Researcher: The target is a transposase IS200-like domain-containing protein from Pseudomonadota, possibly just one domain of it: MKPNLPSRQSLRLKDYDYSLPGLYFITICSDRRIPLFGQIADDQMSLNGAGEMIAKRWMELPLRYPKIELHEFIVMPNHLHGILQINPMVKIVGASLVGALGISTENSEPPVSTSAPVVTIGQIVGAFKSLTTNDYVQGVRDNGWPKFNKKIWQRNFYEHVIRNEKSYLSIAEYIQTNPQRWLDDIYCVL

The starting design is a 66-residue minibinder: MESRRSPYQVIDRFQRRLGGKNFFDKLFSPEGRREFEEFLAQFPEEQRRRMEKAYRELYEAYRRFR

Structure prediction before any mutation:
């Protein structure tokens, strides 16, 4: 019996059309790279209470934003990496594109509504930062988490559009192996 | 047994194996719950407890947004 969940081939996205502008590699880093979320021990990430809160809020994103699908993500001591898929309004507006390209969304329907708001990566990350900051403040009060000066996150975040399978697989593997690479990671602070 | 990620990330990988569009609906269905319990039986007790706690927390969030 193995706790390793994915098969050796499970990283591949079957039937995904990489010409869609819907896959994003995101990095969100703590203010001053302070290791608020836990530590690496024996090449494994050990989340503290704050780190568990970060992972929980990340996983909850699709509940708040139904058009989001989560791919690989990792919470590191001072940052989070994740791949977000945003299903664009294209499946509402671009029904012909879906049919022509064999997109896995399977929506070739007439436009349902053009009044539905488009959710941007910036809005999603902003909401995530706000929710996690509020939870962290509560953690300082209730659980004795370390106090912070003004903010827990850096103001900006890193975003990269994933446009091909090779890039997707490389980024997903990077995320999966990030704890083993911590000492050589550009974000590492001992 | 090694967990490479937090219990939430382990649950996320599990639910992707269930397939379909709305992963949380499948995860929290009666069939998804049953499969999750079978999946958890493979883990040491401490790790199983952590994953059960995370599953419950995600379920409570799921109910809130339904």
């Amino acid at each position: 019996m193995k706790p390793n969940l994915p098969s050796r081939q499970s990283l591949r996205l079957k039937d995904y059309d990489y010409s869609l502008p819907g896959l994003y590699f995101i990095t969100i880093c703590s203010d001053r790279r302070i290791p608020l979320f836990g530590q690496i021990a024996d090449d494994q990430m050990s989340l503290n209470g704050a780190g568990e809160m970060i992972a929980k809020r990340w996983m909850e994103l699709p509940l708040r934003y139904p058009k989001i699908e989560l791919h690989e993500f990792i919470v590191m001591p001072n940052h989070l990496h994740g791949i977000l898929q945003i299903n664009p309004m294209v499946k509402i507006v671009g029904a012909s594109l879906v049919g022509a390209l064999g997109i896995s969304t399977e929506n070739s329907e007439p436009p349902v509504s053009t009044s539905a708001p488009v959710v941007t990566i910036g809005q999603i990350v902003g909401a995530f930062k706000s929710l996690t900051t509020n939870d962290y403040v509560q953690g300082v009060r209730d659980n004795g988490w370390p106090k912070f000066n003004k903010k827990i996150w850096q103001r900006n975040f890193y975003e990269h559009v994933i446009r091909n399978e090779k890039s997707y697989l490389s980024i997903a593997e990077y995320i999966q192996t990030n704890p083993q690479r911590w000492l050589d990671d550009i974000y590492c602070v001992l | 047994m090694e967990s490479r990620r937090s219990p939430y990330q382990v649950i996320d990988r599990f639910q992707r194996r269930l397939g379909g569009k709305n992963f949380f609906d499948k995860l929290f269905s009666p069939e998804g719950r049953r499969e999750f319990e079978e999946f958890l039986a493979q883990f040491p007790e401490e790790q199983r407890r952590r994953m059960e706690k995370a599953y419950r927390e995600l379920y409570e969030a799921y109910r809130r947004f339904r």

How does it sit?

Modeller: Every structure and outcome here is computed, and no binding has been measured. The binder's first helix lies across a target helix, at Ala55, Lys56 and Met59, and the strand residues Leu70 to Phe73. Its third helix follows the target from Glu52 to Arg64, while a loop places the binder's Phe24 against the target's Pro62 and Leu63.

Researcher: The binder's Arg16 rests on the target's His71 and hydrogen-bonds to the backbone of Leu70 and His71. What does threonine in its place do?

Modeller: The mutant is level with the starting design by the score, so the parent sequence stays. The pose shifts, and Thr16 meets the target's Arg8 instead. Those hydrogen bonds seem dispensable, or the new contact compensates.

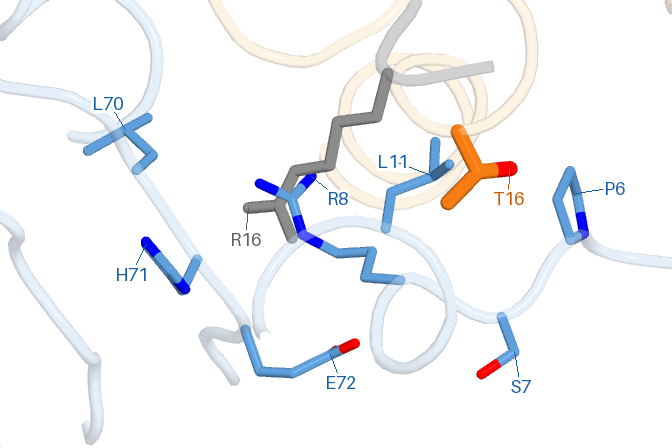
Threonine in place of Arg16 near the target's Arg8, Leu70 and His71, with the old side chain gray, the new one orange and target residues blue. These views use one predicted model apiece and draw its polar contacts as dashes; the description keeps to bonds found in a majority of the models.

Researcher: And glutamate in place of the binder's Leu58, which lies against the target's Met59?

Modeller: By the score it is far inferior, and is dropped. No reliable placement emerges for the binder. A charge is probably costly against methionine's nonpolar side chain.

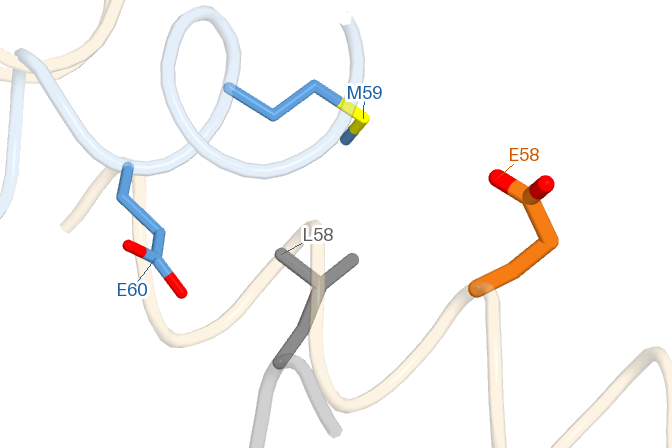
Glutamate in place of Leu58, overlaid on the parent's pose beside the target's Met59 and Glu60.

Researcher: The binder's Gln9 touches the target's Phe73 and hydrogen-bonds to its backbone. What about isoleucine there?

Modeller: That mutant is superior by the score and becomes the parent sequence. Ile9 gives up the hydrogen bond but stays against Phe73, and the pose shifts, with the binder's Ser6 now touching the target's Glu52. A branched hydrocarbon plausibly suits this aromatic surface better than an amide.

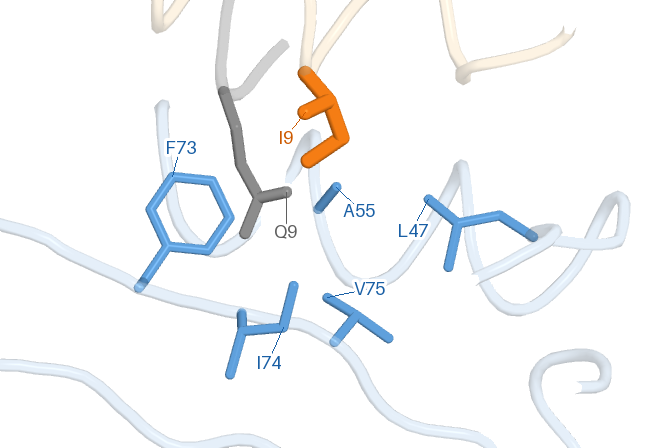
Isoleucine in place of Gln9, with the target's Leu47, Phe73 and Ile74.

Researcher: How about asparagine in place of the binder's Asp12, which sits against the target's Met59 and Phe73?

Modeller: It is far superior by the score and is carried forward. Asn12 keeps both contacts and adds a hydrogen bond to the target's His71 backbone, while the binder's Arg16 loses its own. The pose adjusts: the binder's Ser6 hydrogen-bonds to Glu52, Tyr8 packs against Ala55 and Ile9 reaches Ile74. The likely advantage is that asparagine removes a charge from nonpolar surroundings and can donate a hydrogen bond, which charged aspartate cannot.

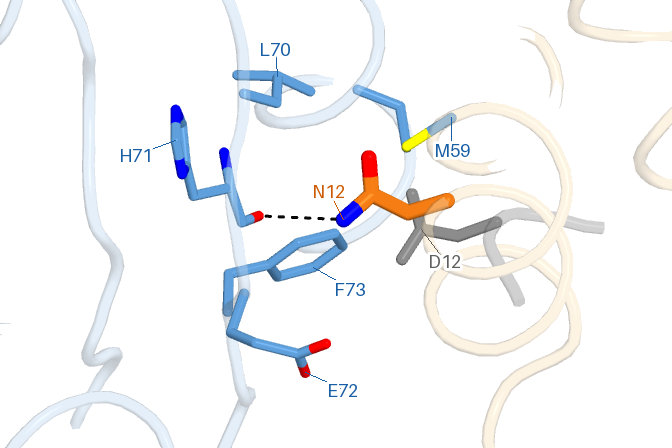
Asparagine in place of Asp12, with the target's Met59, His71 and Phe73.

Researcher: What happens with methionine in place of the binder's Leu58, the neighbour of the target's Met59?

Modeller: The score rates it far inferior, so leucine stays. Met58 still touches Met59, and the contacts do not explain the drop. Perhaps leucine's branched shape fits in a way that a flexible, unbranched chain cannot.

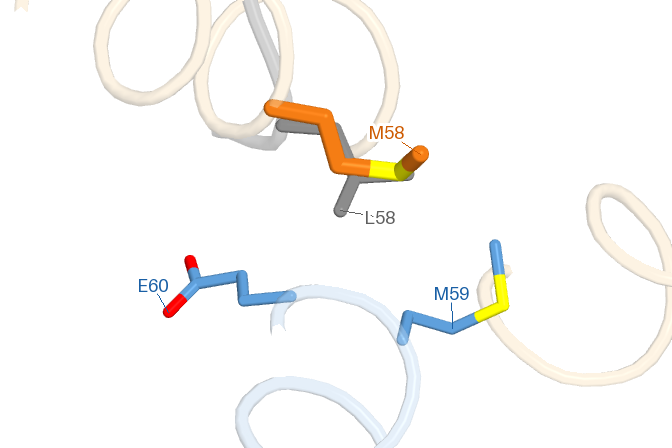
Methionine in place of Leu58, beside the target's Met59 and Glu60.

Researcher: The binder's Asn12 contacts the target's Met59, Phe73 and His71 backbone. Suppose it becomes tyrosine?

Modeller: That mutant is far inferior by the score and is set aside. Tyr12 keeps those contacts and adds packing and a backbone hydrogen bond with the target's Leu70. However, the binder's Tyr8 loses Ala55 and Met59, and Ser6 loses its hydrogen bond to Glu52. The large ring seems to gain its contacts at its neighbours' expense.

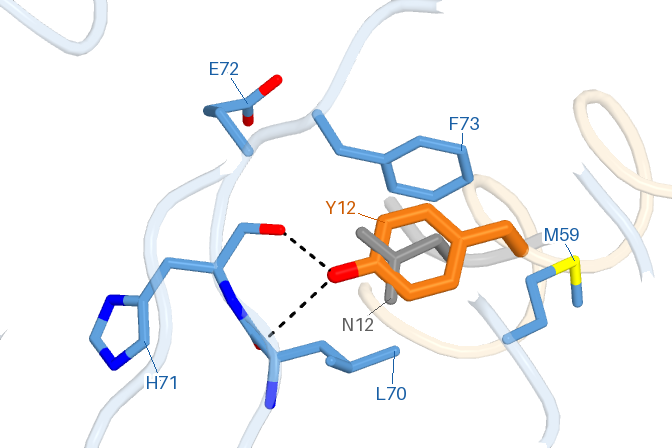
Tyrosine in place of Asn12, with the target's Met59, Leu70, His71 and Phe73.

Researcher: And serine in place of the binder's Arg50, which forms a salt bridge with the target's Glu52?

Modeller: The score is essentially unchanged, and Arg50 remains. Ser50 has no lasting contact with the target, while the binder's Phe23 picks up the target's Leu70. The salt bridge may contribute little, as is common when water competes for the charges.

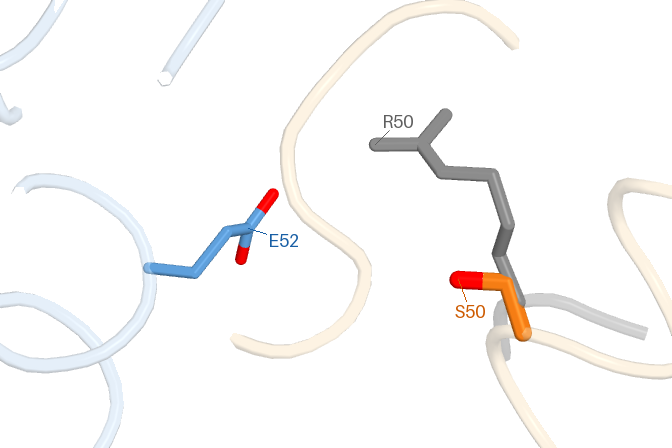
Serine in place of Arg50, with the target's Glu52.

Researcher: The binder's own Arg64 has no consistent contact with the target. What does histidine do there?

Modeller: The two tie by the score, so the parent sequence stands. His64 does not engage the target either, which probably explains the indifference.

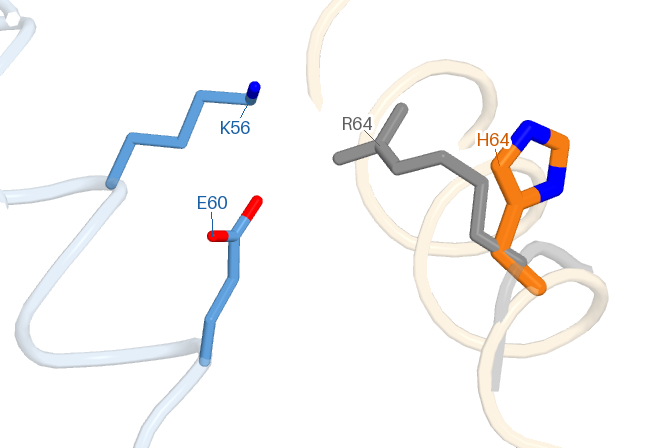
Histidine in place of the binder's Arg64, with the target's Lys56 and Glu60.

Researcher: The binder's Ser3, in a loop, also lacks a regular partner on the target. What about aspartate?

Modeller: By the score this mutant is superior, and it takes over as the parent sequence. Asp3 only grazes the target's Gln44, too little to account clearly for the gain.

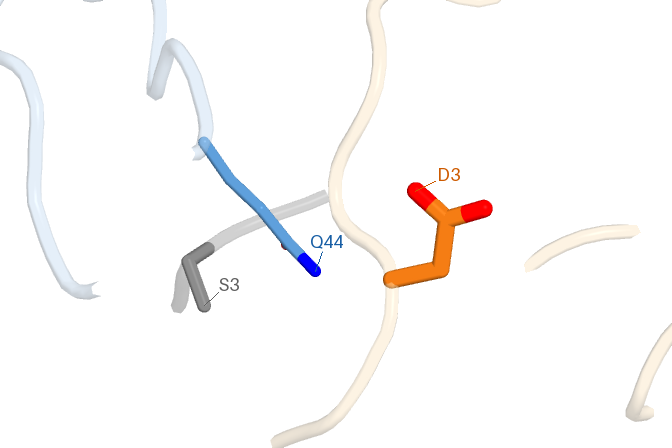
Aspartate in place of Ser3 near the target's Gln44, with the earlier binder overlaid on the mutant's pose.

Researcher: What about arginine in place of the binder's Leu58, against the target's Met59?

Modeller: It comes out far inferior by the score and is discarded. The prediction finds no dependable pose. With both charges and methionine faring badly, this position appears to need leucine's shape as well as its nonpolar character.

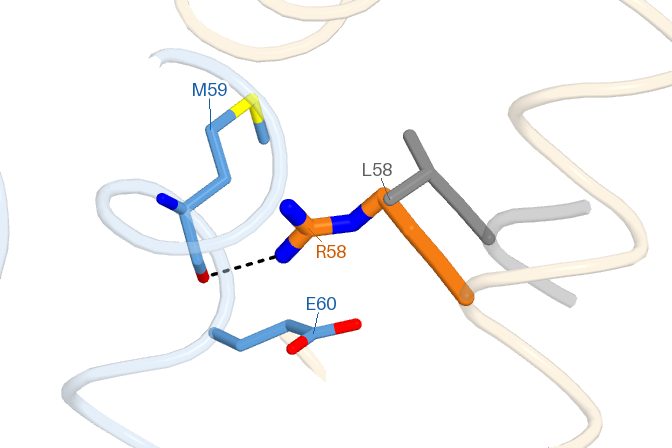
Arginine in place of Leu58, beside the target's Met59 and Glu60.

Researcher: The binder's loop residue Asn22 just brushes the target's Glu69. Does glycine there matter?

Modeller: The mutant scores about the same and is not adopted. Gly22 makes no persistent contact, suggesting that the faint touch adds little.

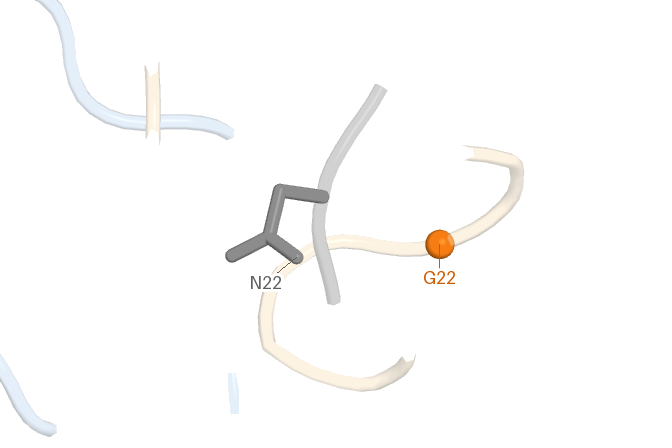
Glycine in place of Asn22, with the earlier binder overlaid on the mutant's pose and no target residue near enough to draw.

Researcher: And phenylalanine in place of the binder's Tyr8, which lies on the target's Ala55, Lys56 and Met59?

Modeller: The score hardly separates them, and tyrosine is retained. Phe8 touches the same residues, so the ring probably does the work without needing the hydroxyl.

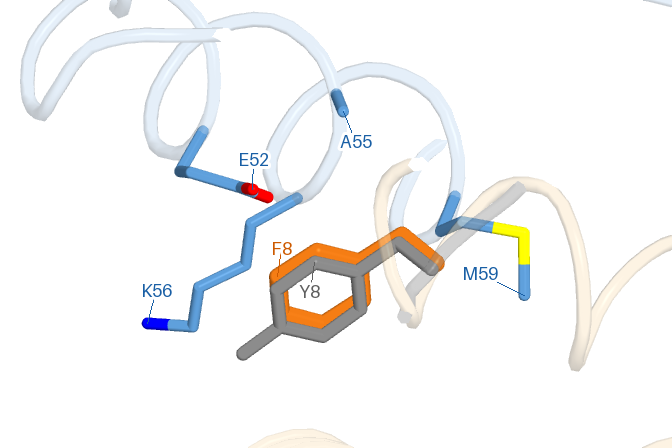
Phenylalanine in place of Tyr8, with the target's Ala55, Lys56 and Met59.

Researcher: What if alanine replaces the binder's Asn12, with its packing on the target's Met59 and Phe73 and its hydrogen bond to His71?

Modeller: That is far inferior by the score, so asparagine stays. Ala12 keeps the packing but loses the hydrogen bond. Taken with aspartate and tyrosine, this suggests that the site needs a compact, neutral hydrogen-bond donor.

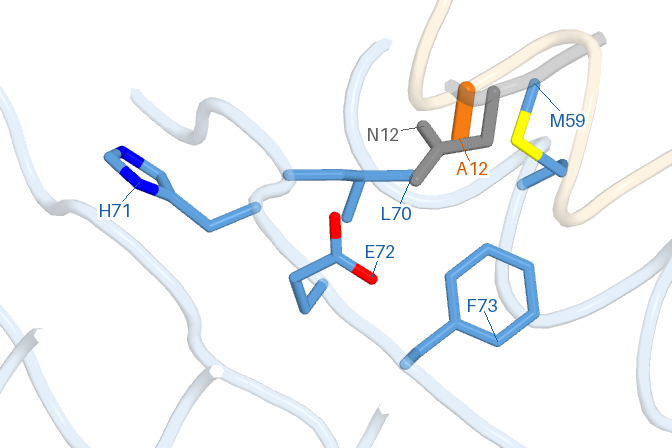
Alanine in place of Asn12, with the target's Met59, His71 and Phe73.

Researcher: The binder's Phe65 rests against the target's Leu63 and Arg64. How does tyrosine fare?

Modeller: It is on a par by the score, leaving the parent sequence as it is. Tyr65 keeps both contacts, and the binder's Gln15 gains a hydrogen bond to the target's Leu70 backbone without evident benefit. Either ring seems to serve.

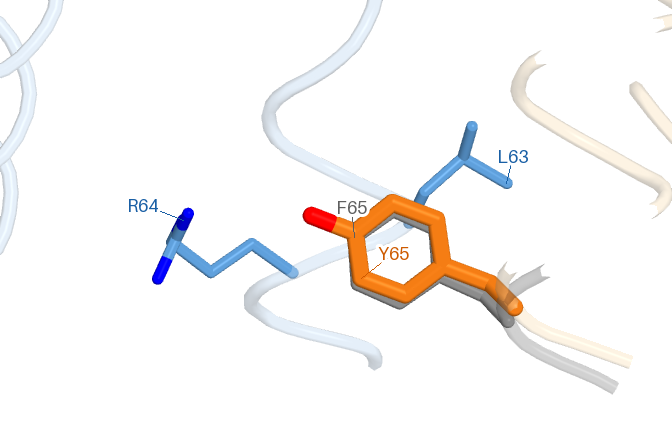
Tyrosine in place of Phe65, with the target's Leu63 and Arg64.

Researcher: And aspartate in place of the binder's Glu57, which in the parent sequence only skims the target's Lys56?

Modeller: There is no real difference by the score, and glutamate stays. Asp57 has the same charge and the same marginal contact, so length probably matters little here.

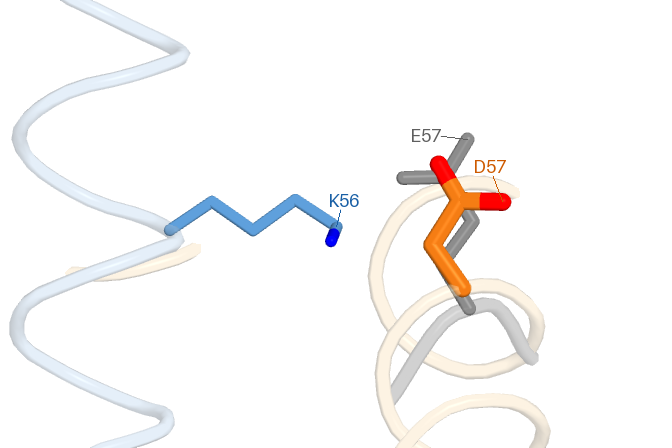
Aspartate in place of Glu57, with the target's Lys56.

Researcher: Which design is best overall?

Modeller: The one carrying three mutations: aspartate in place of Ser3, isoleucine in place of Gln9 and asparagine in place of Asp12. It is far superior to the start by the score, and its interface is predicted with confidence. Its sequence is: MEDRRSPYIVINRFQRRLGGKNFFDKLFSPEGRREFEEFLAQFPEEQRRRMEKAYRELYEAYRRFR

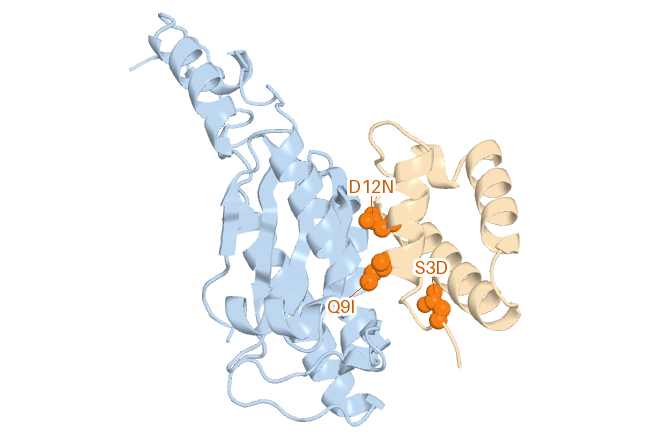
The final complex, with the target pale blue, the binder pale orange and side chains that differ from the start as orange spheres.

Researcher: What does this target want from a binder?

Modeller: The predictions favor nonpolar packing around the target's Met59 and Phe73, with a well-placed hydrogen bond to its His71 backbone. On the binder, that means a small neutral amide at position 12, a branched nonpolar residue at 9 and leucine at 58. Either phenylalanine or tyrosine serves at 8 and 65, and aspartate is favored over serine at 3, for unclear reasons.

The binder's Phe23, Phe24 and Tyr62 cover the target's Pro62 and Leu63, its Arg13 pairs with Glu72, and its Ser6 hydrogen-bonds to Glu52, though none of these is probed by mutation. Binder positions 16, 22, 50, 57 and 64 tolerate the substitutions tried.

The predictions argue against charge or methionine at 58, and against aspartate, a bulky ring or a bare methyl group at 12. Extra contacts are no gain in themselves when they displace neighbouring ones.